A tryptophan sits on a strand at one side of this binding site, which also takes in a largely hydrophobic helix and a loop rich in acidic residues. The target was a type VI secretion system effector of the Hcp1 family from Planctomycetia, possibly a single domain of it, and the binder was a 76-residue minibinder with three helices. All structures and changes in binding described here were computed, and none was checked by experiment.

Target sequence: MILLKLDGVTGDSQIPGYEDWIACTSCSWNIERTFSESAKAGTLDVNVGVAEIPPITLGKSFDVASVYLMQNAIAGGALGTAAQIHFLSTSGTEGTGAIYLEYKLFNPIVASWSISGDEDERPTEEVTLWYWKIWMQYYASTDGKNYVGKGNKGWDRTKNKSWDGK

Starting binder: HDDDDDEPLSEKTKAMVRQGLKMLKAEAKRDPLARALRYGMLLVAEENPKNRKKVLRRFFKAGEPLFKILEKRRQQ

Backbone model:
């Protein structure tokens, strides 16, 4: 289960602990690097280009948040200060609803918004969020009931350096 | 059995929809964005499947020029 909290946009989630969050069906973040032509020449050195830090993409079904996201995509502007994306475990133990992956975004902006209408009762949509800073945290359990942070990474575009998610 | 445990919308969401419809009513007559947003709010609130299909068609009809604008921005 994937849940988005987006400042300035109220969702309609009724999940305990995630009231007013936005329910999502997918989340993807793709980081790519470009290799230089010197690598094609078969030298001992490979020149690796600078990684591009892309927007993050969320899939969701149409809900009350979609109306506000559509307005923002068309009219422009920042949504607010922050966003959080929580990936929740589907386990039926005490870990039910436990976070196993988390993103934090600073100053998110709707980079793109699209909607697909088919014969389903509700349209599906894709939202791409641009940001000035991003942070992610992985959580794991070694005993099947307690989850602890195992690693985190963050990046600040404005300072071209690491960000600690604060 | 009592089947009244179907709760598709919270009271908070219903209030947001009512307020949004109120604020958009006048602007929807002259502003394509406001018209699309109004049908979006109606789509959120519509629980009758027959009426929902009608609202969905109106939403896509009102939104079509705006979706073209968004597609052009994505290609730039």
């Amino acid at each position: 289960m994937i849940l988005l909290k987006l400042d300035g946009v109220t969702g309609d989630s009724q999940i305990p602990g995630y009231e007013d969050w936005i329910a999502c069906t997918s989340c993807s973040w793709n980081i790519e690097r470009t290799f230089s032509e010197s690598a094609k020449a078969g030298t001992l050195d490979v020149n690796v280009g600078v990684a591009e830090i892309p927007p993050i993409t969320l899939g969701k079904s149409f809900d009350v948040a979609s109306v506000y996201l559509m307005q923002n995509a068309i009219a422009g502007g920042a949504l607010g200060t922050a966003a959080q994306i929580h990936f929740l475990s589907t386990s039926g133990t005490e870990g039910t609803g436990a976070i196993y992956l988390e993103y934090k975004l600073f100053n998110p902006i709707v980079a793109s918004w699209s909607i697909s209408g088919d014969e389903d009762e509700r349209p599906t949509e894709e939202v791409t969020l641009w940001y000035w800073k991003i942070w992610m945290q992985y959580y794991a359990s070694t005993d099947g009931k307690n989850y602890v942070g195992k690693g985190n990474k963050g990046w600040d575009r404005t300072k071209n350096k690491s960000w600690d998610g604060k | 059995h009592d089947d009244d445990d179907d709760e598709p919308l919270s009271e908070k969401t219903k209030a947001m929809v009512r307020q949004g419809l109120k604020m958009l009513k006048a602007e929807a007559k002259r502003d394509p964005l406001a018209r699309a947003l109004r049908y979006g709010m109606l789509l959120v609130a519509e629980e009758n499947p027959k009426n929902r299909k009608k609202v969905l068609r109106r939403f896509f009809k009102a939104g079509e020029p705006l979706f073209k604008i968004l597609e052009k921005r994505r290609q730039q």

The binder's first helix lay against target T10, D12, D20 and V64. Its second covered the target from F62 to I74, and its third reached W113, I115 and P123. Each design made replacements in the current lead, initially the starting binder, and was compared with it.

The first design was M16F, replacing a first-helix methionine that touched target T10, V64 and Y68. It was expected to weaken binding greatly. The phenylalanine kept only Y68, although binder L33 gained target Q71. A rigid ring probably could not follow the surface as the flexible methionine had.

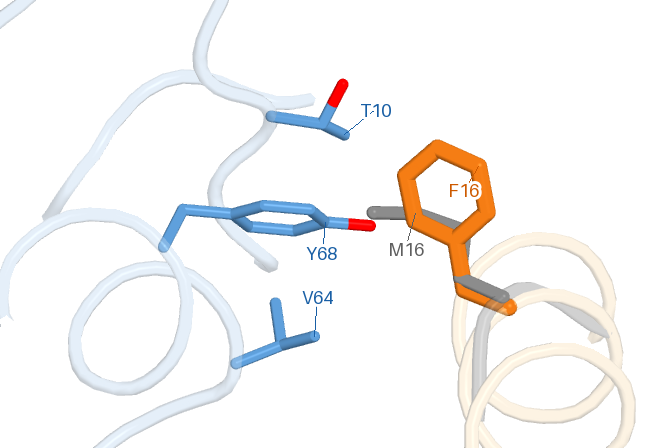
M16F beside target T10, V64 and Y68, with the old side chain in gray, the new one in orange and target residues in blue. The close-ups each come from a single predicted structure, whose polar contacts are dashed; the text goes by what most predictions agree on, which may be fewer bonds.

F60W changed a third-helix phenylalanine that rested on target I115 and P123. With this replacement, the target was predicted to be held more tightly. Tryptophan kept both partners and extended to target S116 and G117, while binder L56 gained target E119. The larger ring seemed to cover spare surface where the strand runs into the loop. This design became the current lead.

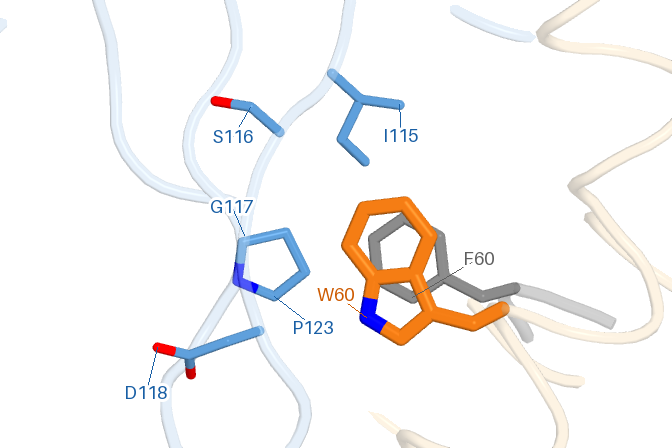
F60W with target I115, S116, G117, D118 and P123.

M41Y+L43Y altered the second helix, where M41 touched target V64, V67 and Y68, and L43 touched target F62 and P123. In the model, this variant bound more strongly than the current lead. Y41 kept the valines but not Y68, and Y43 added target R122. Binder W60 gained a hydrogen bond to the backbone of target D118, and binder R57 reached target E119. Meanwhile, binder M16 lost target V64 and Y68, and binder K53 lost its salt bridge to target D120. Aromatic rings can pack well against proline and arginine, but neither replacement could be credited alone. Both were carried forward.

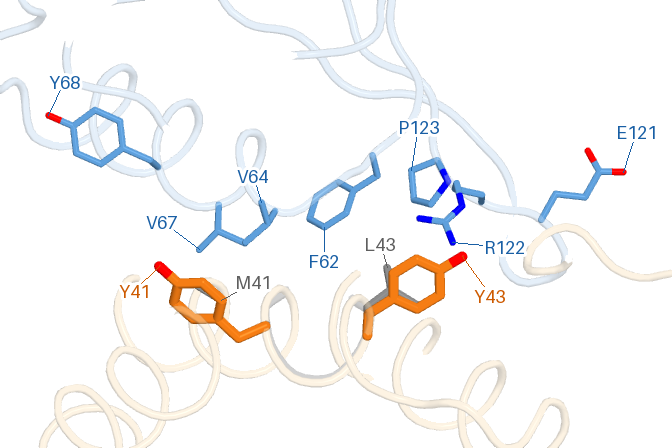
M41Y+L43Y with target F62, V64, V67, Y68, R122 and P123.

L37I replaced a second-helix leucine lying on target V67, M70 and Q71. The expected result was weaker binding. Isoleucine touched the same residues, so the contacts did not explain the loss. Its branch next to the backbone may have suited this helical position less well.

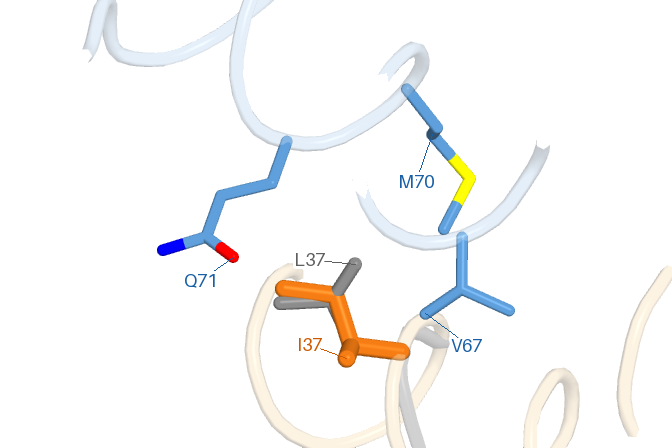
L37I against target V67, M70 and Q71.

Y43F removed the hydroxyl from the ring that met target F62, R122 and P123. The prediction was that the target would be held about equally tightly. Phenylalanine kept those contacts, suggesting that the hydroxyl added little. The current lead retained Y43.

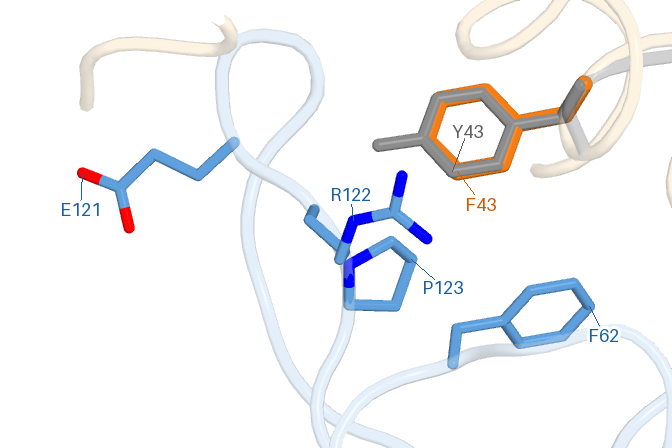
Y43F among target F62, E121, R122 and P123.

F67S replaced a third-helix ring that nestled against target M70, W113 and I115. This variant was computed to bind far less strongly than the current lead. It could not be placed reliably on the target. A small polar serine presumably left this hydrophobic patch unfilled.

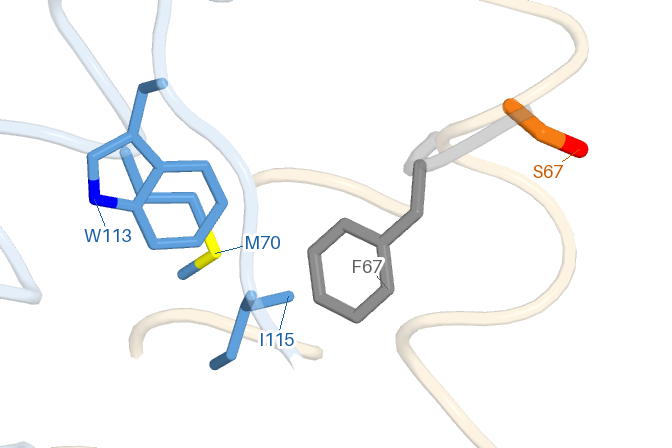
F67S, laid onto the earlier design's pose, with target M70, W113 and I115.

D4L+K53L changed an aspartate in the binder's N-terminal tail that grazed target R122, and a third-helix lysine that only brushed target E119 and D120. The pair was expected to leave binding much as it was. L4 found no lasting partner, while L53 rested against target D120. These charged surroundings probably offered leucine little to gain, and neither replacement was kept.

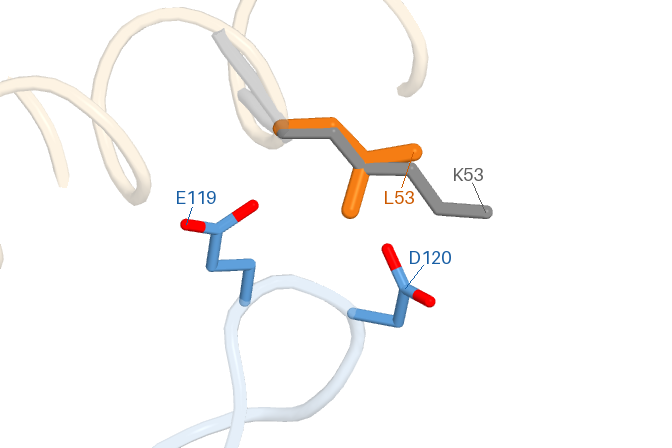
K53L near target E119 and D120.

L37M returned to the leucine on target V67, M70 and Q71. With methionine there, a tighter hold on the target was predicted. The side chain kept the same partners, but elsewhere binder M16 regained target V64, binder L33 reached target Q71, and binder A36 met target M70. Unbranched and flexible, methionine may have let the helices settle together in a way that leucine and isoleucine did not. This design became the current lead.

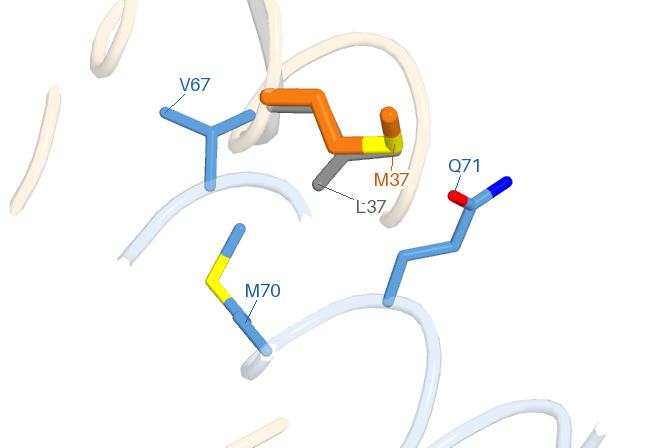
L37M against target V67, M70 and Q71.

L66R replaced a third-helix leucine that leaned on target I74. The modelled variant bound far less strongly than the current lead. Arginine made no stable contact with the target. Binder D6 also lost its salt bridge to target R122, and binder S10 and L33 came away from target Q14 and Q71, respectively. A charge beside the isoleucine seemed to unsettle the interface well beyond that spot.

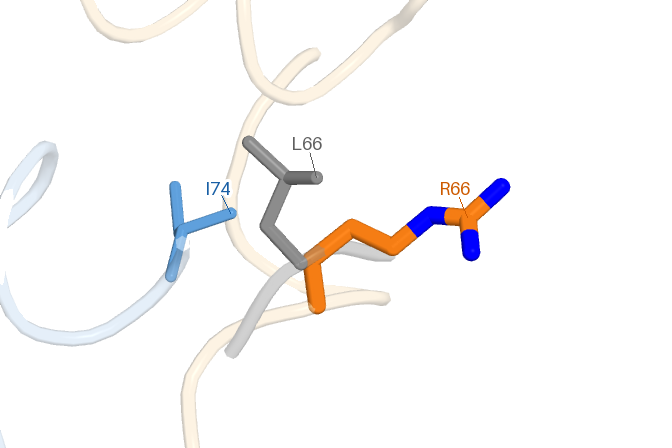
L66R beside target I74.

R52Q neutralized a third-helix arginine that lay near another positive charge, target R122. It was expected to make little difference to binding. Glutamine only skimmed R122, so the apparent repulsion had probably cost little. R52 stayed.

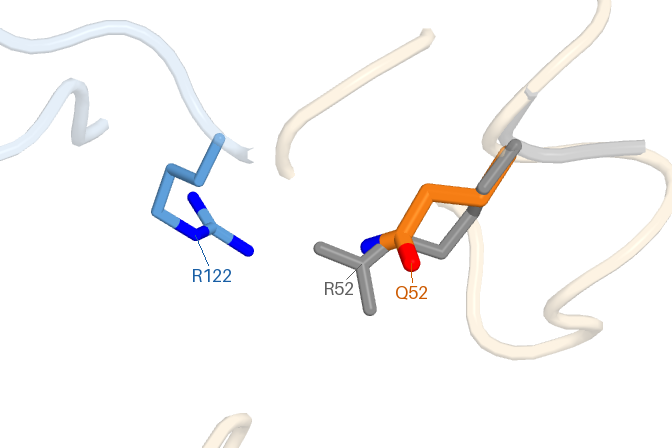
R52Q near target R122.

D3S changed a tail aspartate that was hydrogen-bonded to the backbone of target R122. The target was predicted to be held about as tightly as before. Serine had no persistent target contact, while binder K53 regained its salt bridge to target D120. The tail's hydrogen bond appeared to be dispensable or easily offset, and the current lead was unchanged.

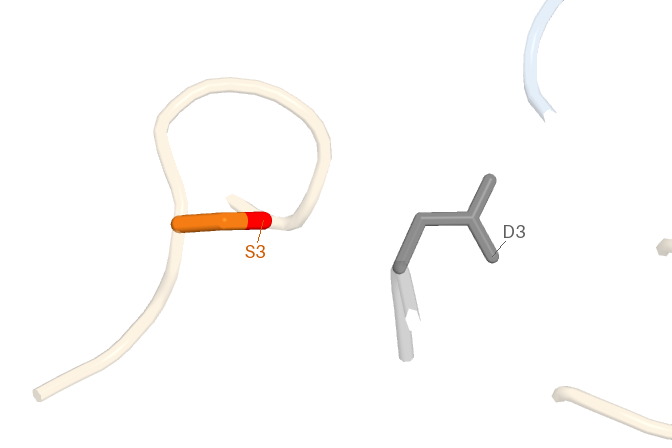
D3S, with the old binder laid onto the new pose and no target residue close enough to draw.

L33K replaced a second-helix leucine that touched target Q71 and I74. Computed binding was far weaker than that of the current lead. Lysine kept I74 but lost Q71, and the contacts of binder M16 with target V64 and binder A36 with target M70 disappeared. As at binder position 66, a positive charge seemed a poor neighbor for target I74.

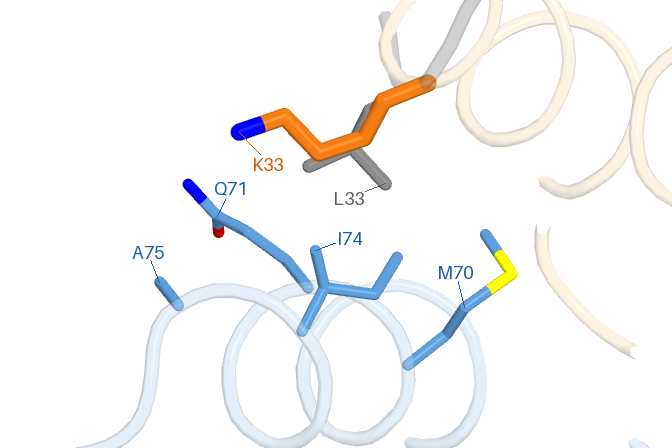
L33K with target M70, Q71, I74 and A75.

Y43F was then tried with M37 in place, the tyrosine still lying on target F62, R122 and P123. It was expected to leave binding essentially as it was. The contacts again survived, supporting the idea that the ring mattered more than its hydroxyl. Y43 remained.

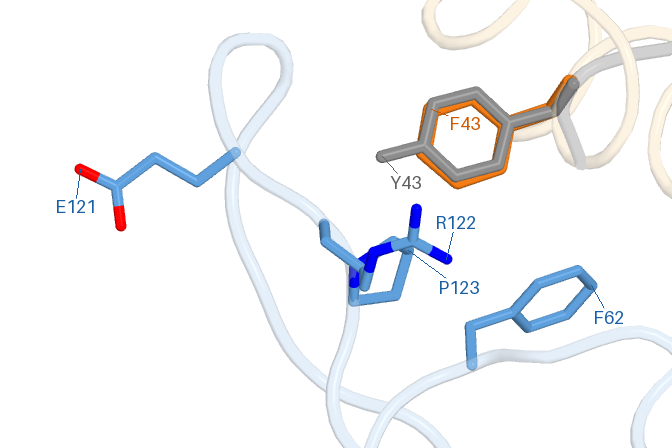
Y43F with target F62, E121, R122 and P123.

E7D shortened a tail glutamate that made only glancing contact with target Q14. The predicted hold on the target was about the same. Aspartate no longer touched the target consistently, but there had probably been little to lose. It was not adopted.

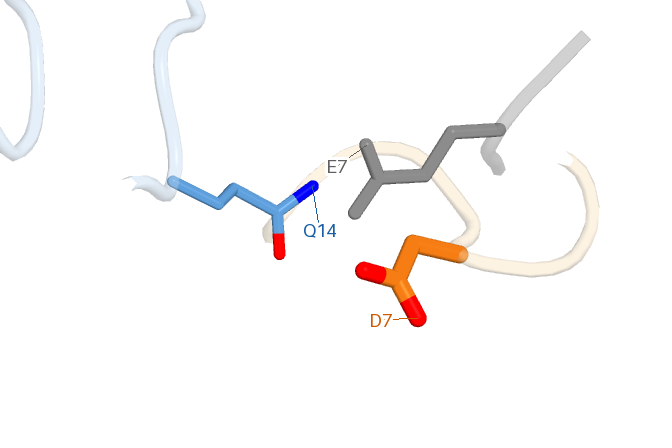
E7D near target Q14.

R52L revisited the arginine close to target R122. This variant was computed to bind far less strongly than the current lead. No dependable pose emerged, so contacts could not explain the result. Since glutamine had been tolerated, losing the charge was an unlikely cause, and the position may instead need a polar side chain.

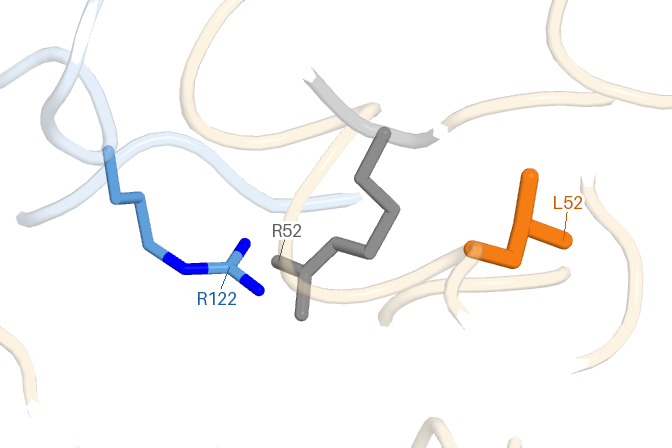
R52L, laid onto the earlier design's pose, near target R122.

D3V again replaced the aspartate bonded to the backbone of target R122. Binding was expected to stay roughly level. Valine formed no lasting contact, and binder D6 lost its salt bridge to R122. Together with D3S, this suggested that the tail's links to that arginine contributed little. D3 was retained.

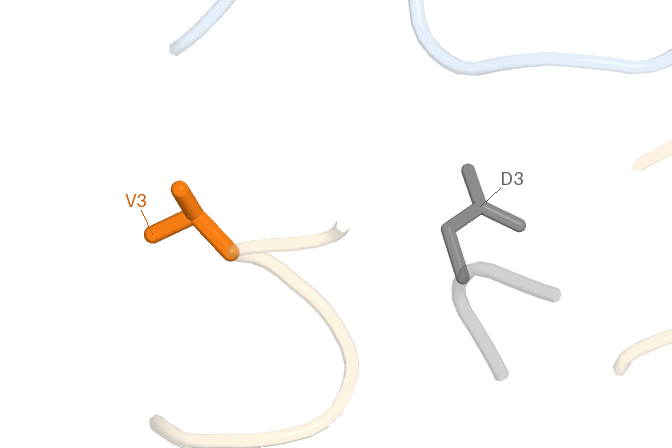
D3V, with the old binder laid onto the new pose and no target residue near enough to show.

L56Y+R73M changed the third helix, where L56 touched target E119 and P123, and R73 hydrogen-bonded to the backbone of target A73 and I74. With both replacements, the target was predicted to be held more weakly. Y56 added target D118 and a hydrogen bond to the backbone of target G117, and binder K53 paired with target D120. However, M73 made no steady contact, binder R57 lost target E119, and binder W60 lost both target P123 and its bond to D118. Tyrosine may have crowded the tryptophan, or the arginine's bonds at the end of the target helix may have been missed. The two effects could not be separated.

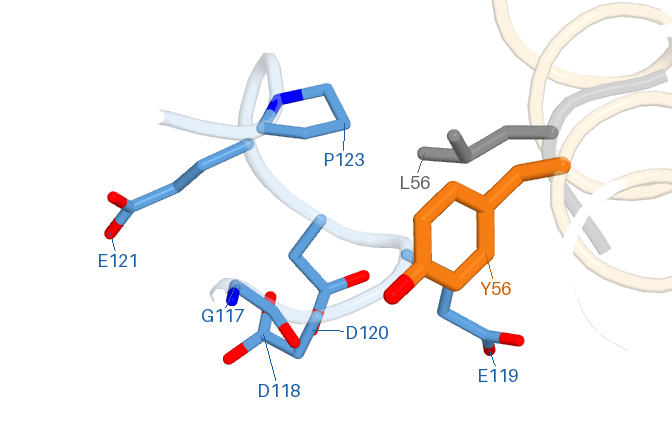
L56Y with target G117, D118, E119 and P123.

F59H+L70M also changed the third helix, where F59 lay on target F62, M70 and I115, and L70 on target A73, I74 and W113. The variant's modelled binding was far weaker than the current lead's. Its position on the target could not be established with confidence. A polar histidine among hydrophobic residues was a plausible cause, though the methionine may have contributed.

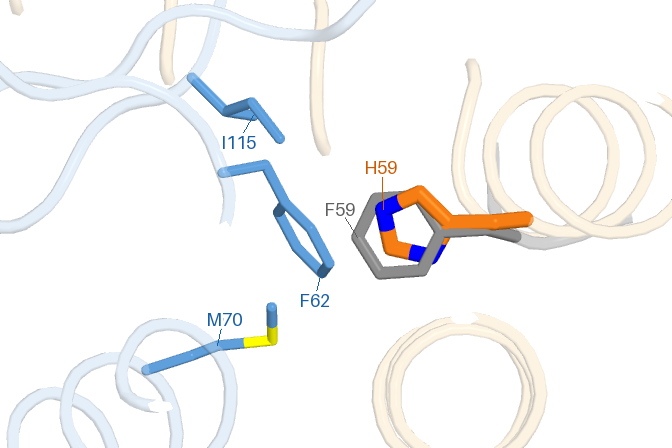
F59H among target F62, M70 and I115.

The best design overall carried L37M+M41Y+L43Y+F60W. It had a confidently modelled interface and was predicted to bind far more strongly than the starting binder.

Final binder: HDDDDDEPLSEKTKAMVRQGLKMLKAEAKRDPLARAMRYGYLYVAEENPKNRKKVLRRFWKAGEPLFKILEKRRQQ

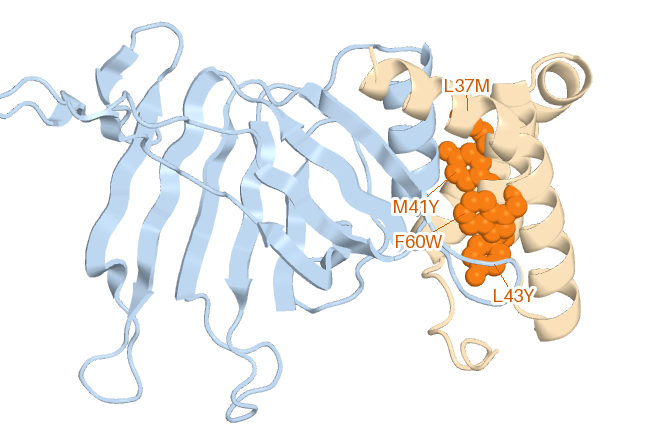
The whole final complex, with the target in pale blue, the binder in pale orange and side chains that differ from the start as orange spheres.

The predictions favored a binder that covers the target's hydrophobic surface with well-fitted side chains. Target M70, W113 and I115 called for a large nonpolar group such as binder F67, flanked by F59 and L70, which were tested only together. Target I74 favored the leucines at binder positions 33 and 66. Along the target helix, flexible methionines were preferred, over phenylalanine at binder position 16 and over leucine or isoleucine at 37. The surface from target I115 to P123 favored tryptophan at binder position 60. Tyrosines at binder positions 41 and 43 helped as a pair, and phenylalanine served about as well at 43.

The changes to avoid, by these predictions, were positive charges beside target I74, a small polar residue at binder position 67, leucine at 52 where arginine or glutamine served, and the combinations L56Y+R73M and F59H+L70M. The binder's acidic tail tolerated the replacements tried but offered no predicted gain.